Student: The target is a bacterial SET domain-containing protein: MVYSAFVSDKKQKETKKFQVKRASRGAGLGLYTIAPFKKESFVIEYIGPVITSTKADKKGGKYLFDINSRWTIDGTIRSNIARYINHSCRPNCEAKVRGKLVKIYARRNISAGEELNYDYGKEYFDEFIKPIGCKCDACIKNHAADTQ

The starting binder is an antibody Fv: VH: DVQLQESGPSLVKPSQTLSLTCSVTGDSKTRRNWSWIRKFPGNRLEYMGYVNYLGYTGYNPSLKSRISITRDTSKNQYYLDLNSVTTEDTATYYCANLSYDYWGQGTLVTVSA VL: DIVLTQSPATLSVTPGNSVSLSCRASQSISNDLHWYQQKSHESPRLLIKFASESASGIPSRFSGSGSGTDFTLSINSVETEDFGMYFCQQSKSGPETFGGGTKLEIK

Where do they meet?

Tutor: The structures and binding effects here are all computed, and none has been tested experimentally. HC and LC mark the binder's heavy and light chains, each numbered sequentially; residues without a chain label are the target's.

The site centers on target G61 to W71. HC R31 forms salt bridges with D57 and D66, HC N33, HC Y50 and HC N52 hydrogen-bond to D66, and HC Y56 rests against F65, A95 and V97. CDR-H3 and the light chain surround N68 to W71.

Student: Should I prioritize HC Y53M when choosing binders to make?

Tutor: No, predicted binding falls sharply. The tyrosine hydrogen-bonds to the target backbone from G61 to L64 and lies against K62 and L64. Methionine lacks its hydroxyl, which may matter, but the variant has no reliable modelled pose to inspect.

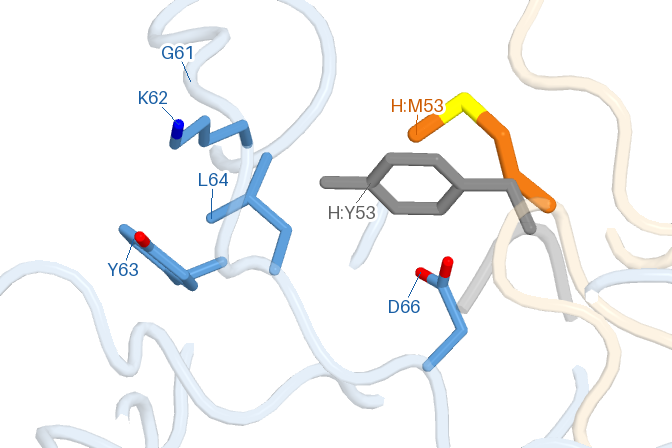
HC Y53M overlaid on the earlier pose near target G61 to L64, with the old side chain gray, the new one orange and target residues blue. These views use one predicted model apiece and draw its polar contacts as dashes; the description keeps to bonds found in a majority of the models.

Student: Does HC L54N give stronger binding than the starting design?

Tutor: No, binding is predicted to weaken. Leucine sits against F65, whereas asparagine only grazes K62, Y124 and F128. A polar amide probably replaces that hydrophobic contact poorly.

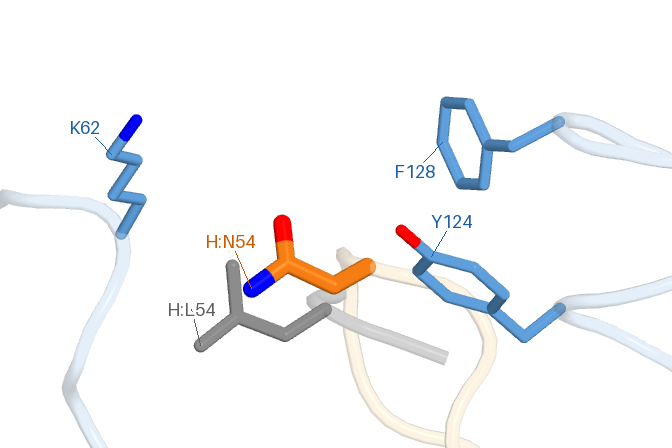
HC L54N near target K62, Y124 and F128, with the old binder overlaid on the new pose.

Student: Is HC T57R expected to keep, gain or lose binding?

Tutor: It is expected to gain, and becomes the working design. Threonine has no stable target contact; arginine brushes D119, and HC L54 gains contact with L64. A positive charge near an aspartate may help, though so faint a contact explains little.

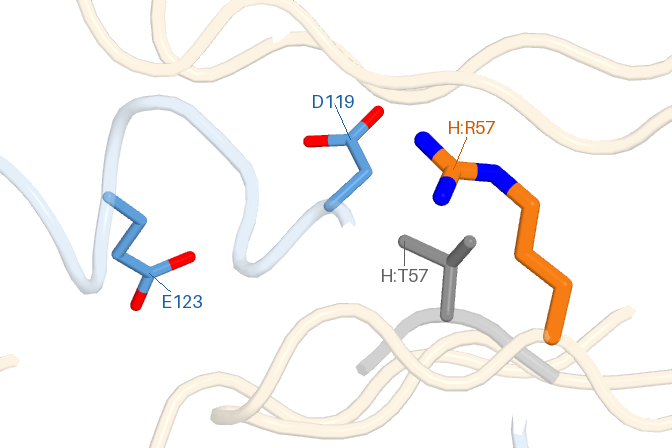
HC T57R with target D119 and E123.

Student: Does HC Y53M + HC Y100K make this a better binder?

Tutor: Yes, by prediction, and both substitutions carry forward. HC Y53, which in the working design lies against Y124 and F128, gives way to a methionine touching K62. HC Y100 touches S69, while its replacement lysine forms a salt bridge with D57. That charge pairing is a plausible benefit, especially as methionine alone fares badly in the starting design, but this pair cannot apportion credit.

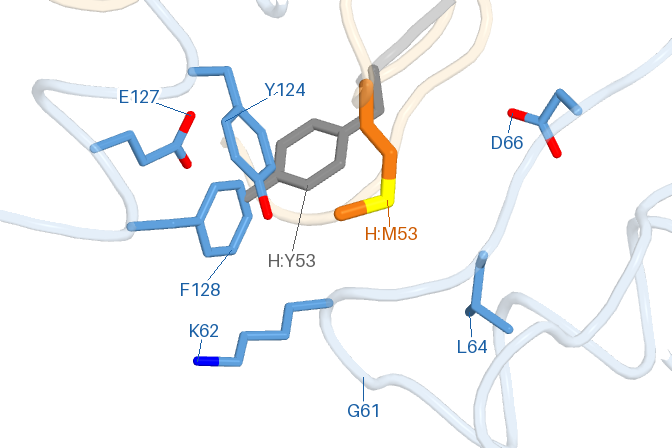
HC Y53M with target K62, L64, Y124 and F128.

Student: Is HC N33S + HC Y56G worth prioritizing?

Tutor: No, predicted binding drops greatly. Serine hydrogen-bonds to D66 but loses the asparagine's bond to the N68 backbone. HC Y56 covers F65, A95, K96 and V97 and hydrogen-bonds to V97 and Y118; glycine scarcely reaches F65. Losing the ring looks costly, although neither substitution is isolated.

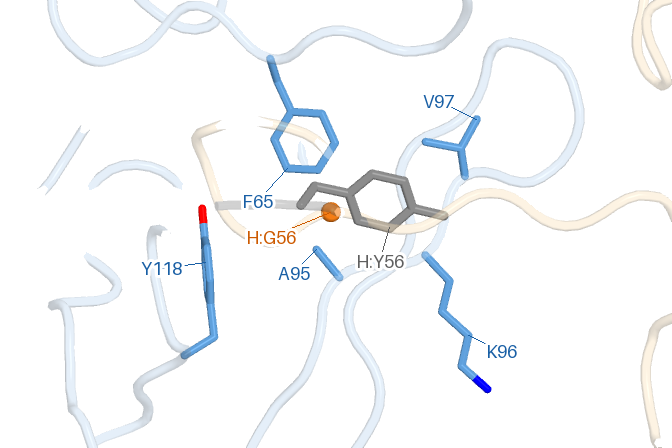
HC Y56G with target F65, A95, K96, V97 and Y118.

Student: Does HC L98Q strengthen binding over the working design?

Tutor: No, modelled binding is much weaker. Leucine lies against S69, and its backbone hydrogen-bonds to R70. Polar glutamine might unsettle that fit, but without a trustworthy pose this is conjecture.

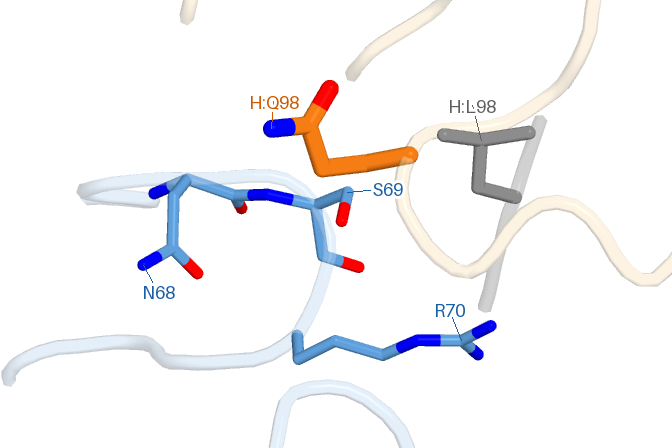
HC L98Q overlaid on the earlier pose near target N68, S69 and R70.

Student: Would HC R31L + HC N52H keep, gain or lose binding?

Tutor: It is predicted to lose a great deal. HC R31 pairs with D57 and D66 and hydrogen-bonds to T72, while HC N52 bonds to the D66 backbone. Leucine removes the charge and histidine adds bulk. Either could be responsible, and no dependable pose emerges.

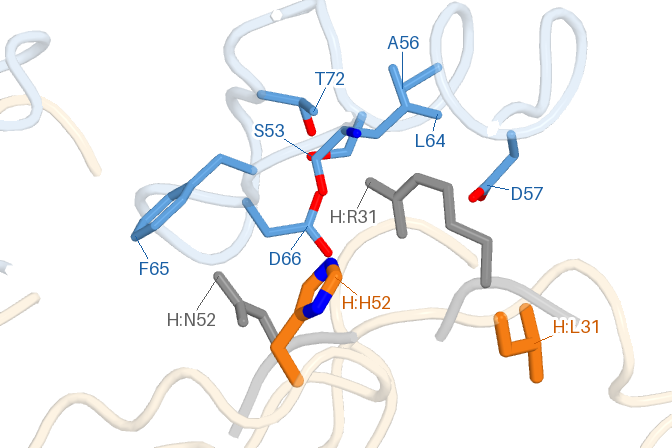
HC R31L + HC N52H overlaid on the earlier pose near target D57, L64, D66 and T72.

Student: Does LC H34Y improve the binder?

Tutor: No, it is predicted to be worse. Both rings contact R70, and LC Q89 gains a hydrogen bond to it. However, HC K100 loses its packing against D57, LC F50 against T52 and HC T73 against E123. The larger ring may shift the surrounding fit.

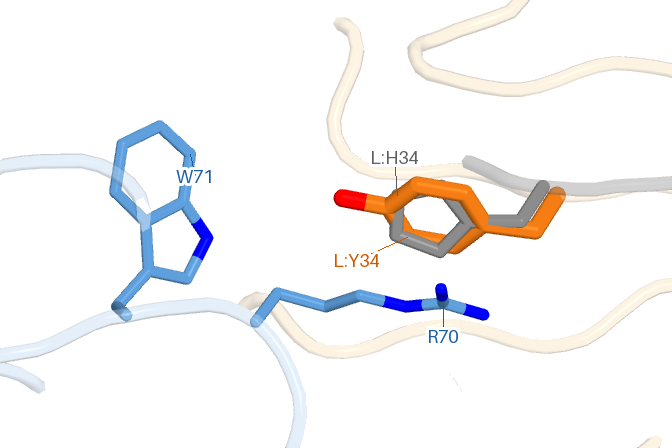
LC H34Y with target R70 and W71.

Student: Should LC D32F be a priority?

Tutor: No, computed binding falls steeply. The aspartate touches and hydrogen-bonds to W71 and forms a salt bridge with target K100. Phenylalanine can supply neither polar interaction, a likely cause, though the variant cannot be placed with confidence.

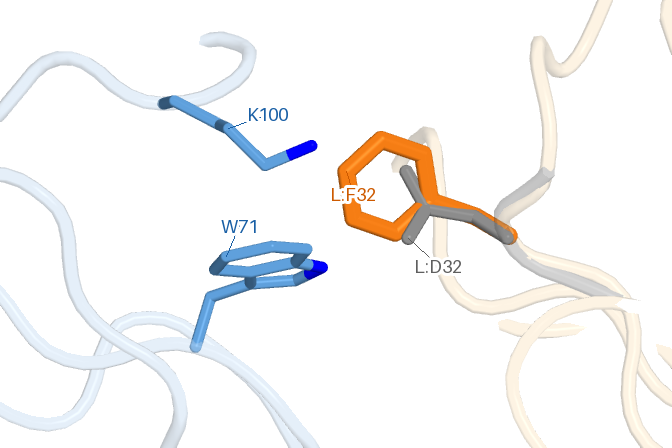
LC D32F overlaid on the earlier pose near target W71 and K100.

Student: Does HC N52Y bring stronger binding?

Tutor: No, far weaker binding is predicted. Tyrosine still touches D66 but loses the hydrogen bond to its backbone, and HC N33 loses its hold on D66 and N68. Despite new contacts from HC R32, this spot seems to suit a compact polar side chain.

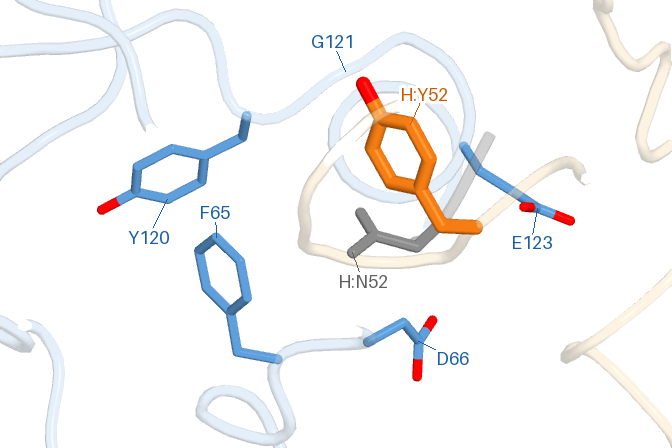
HC N52Y with target F65, D66 and Y120.

Student: What is expected of HC T30Y: binding kept, gained or lost?

Tutor: A gain is expected, and it joins the working design. Threonine makes no lasting contact, while the longer tyrosine reaches D57 and hydrogen-bonds to it. HC R32 also gains a salt bridge with D66, and new hydrogen bonds link HC L54 to Y118 and HC R71 to Y120, so part of the benefit may be indirect.

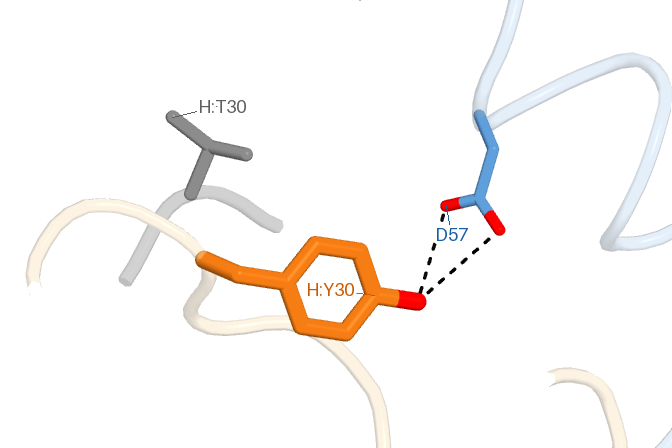
HC T30Y with target D57.

Student: Is the binder better with HC K100T?

Tutor: No, it is modelled as worse. Lysine lies against D57, which threonine hardly reaches, and the salt bridge from HC R32 to D66 disappears. Length and positive charge both plausibly matter beside this aspartate.

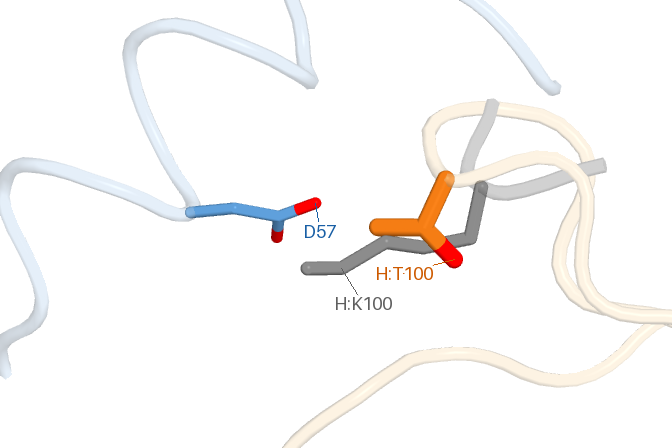
HC K100T with target D57.

Student: Should I prioritize HC S99L + LC F50N?

Tutor: No, predicted binding falls. Leucine settles against S69 and R70, which serine only skims. Asparagine hydrogen-bonds to R70 but gives up the phenylalanine's contacts with T52 and W71, and the backbone bond from HC L98 to R70 goes too. The losses may outweigh the gains, but neither substitution can be singled out.

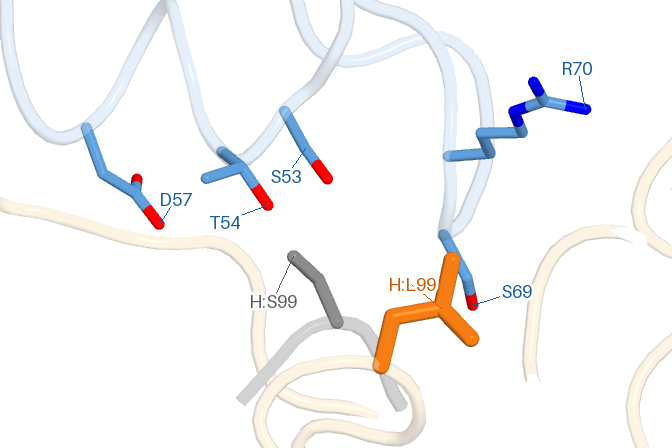
HC S99L with target S53, T54, D57, S69 and R70.

Student: Does HC G55A bind more strongly than the working design?

Tutor: No, computed binding weakens. Glycine lightly touches Y118 to Y120. Alanine presses against Y120, but HC R31 loses Y124 and F128, and HC M53 loses L64. Even one methyl group may displace neighboring contacts.

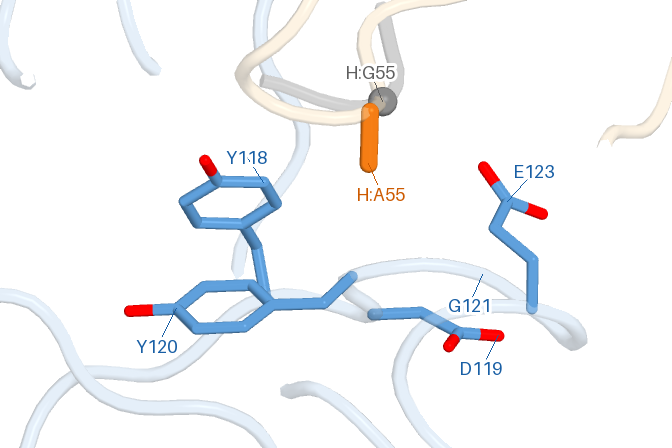
HC G55A with target Y118, D119 and Y120.

Student: Is the reversion HC K100Y likely to keep, gain or lose binding?

Tutor: A large loss is predicted. Lysine contacts D57, while the tyrosine variant yields no convincing pose. This isolates the lysine's value in the working design and fits a preference for positive charge there.

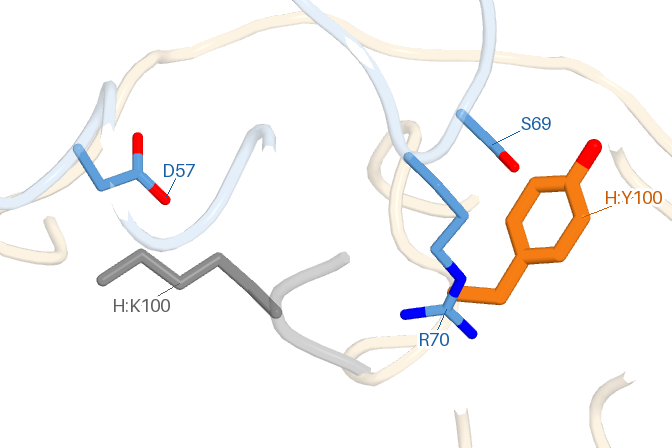
HC K100Y overlaid on the earlier pose near target D57, S69 and R70.

Student: Does HC N33P make a better binder?

Tutor: No, a worse one is predicted. Proline stays against D66 but loses the hydrogen bonds to D66 and N68, probably because it has neither a backbone NH nor a polar side chain.

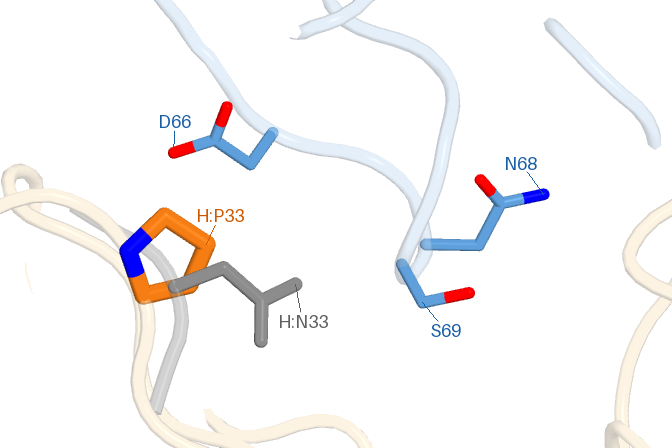
HC N33P with target D66, N68 and S69.

Student: Which design is best overall?

Tutor: The one carrying HC T30Y + HC Y53M + HC T57R + HC Y100K, with a confidently modelled interface and far better predicted binding than the start: VH: DVQLQESGPSLVKPSQTLSLTCSVTGDSKYRRNWSWIRKFPGNRLEYMGYVNMLGYRGYNPSLKSRISITRDTSKNQYYLDLNSVTTEDTATYYCANLSKDYWGQGTLVTVSA VL: DIVLTQSPATLSVTPGNSVSLSCRASQSISNDLHWYQQKSHESPRLLIKFASESASGIPSRFSGSGSGTDFTLSINSVETEDFGMYFCQQSKSGPETFGGGTKLEIK

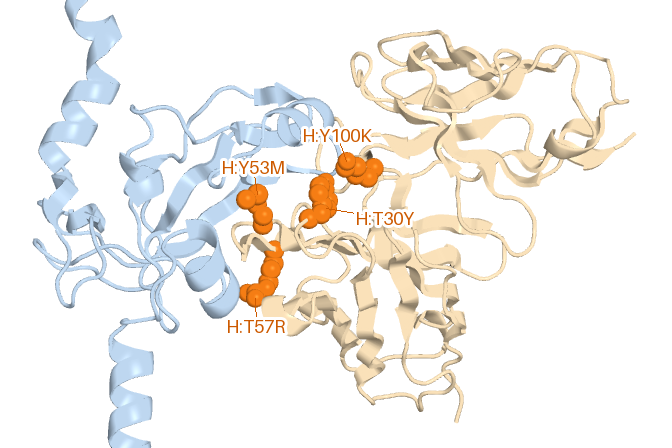
The whole final complex, with the target pale blue, the binder pale orange and substituted side chains as orange spheres.

Student: What does this target want from a binder?

Tutor: The predictions favor positive charges and hydrogen-bond donors around target D57 and D66, supplied by HC Y30, HC R32 and HC K100, with compact asparagines at HC 33 and HC 52. Arginine is also favored at HC 57, for less clear reasons.

They favor hydrophobic and aromatic side chains across L64, F65, V97 and Y124, here HC M53, HC L54 and HC Y56, although the methionine is supported only in combination. Around S69 to W71, they favor keeping HC L98, LC H34, the acidic LC D32 and, less certainly, LC F50.

They argue against added bulk at HC 52, HC 55 or LC 34, amides in place of the two contacting leucines, proline at HC 33, and removing the charge at HC 100 or LC 32. A new contact seems to help most when the surrounding hydrogen bonds and packing largely survive.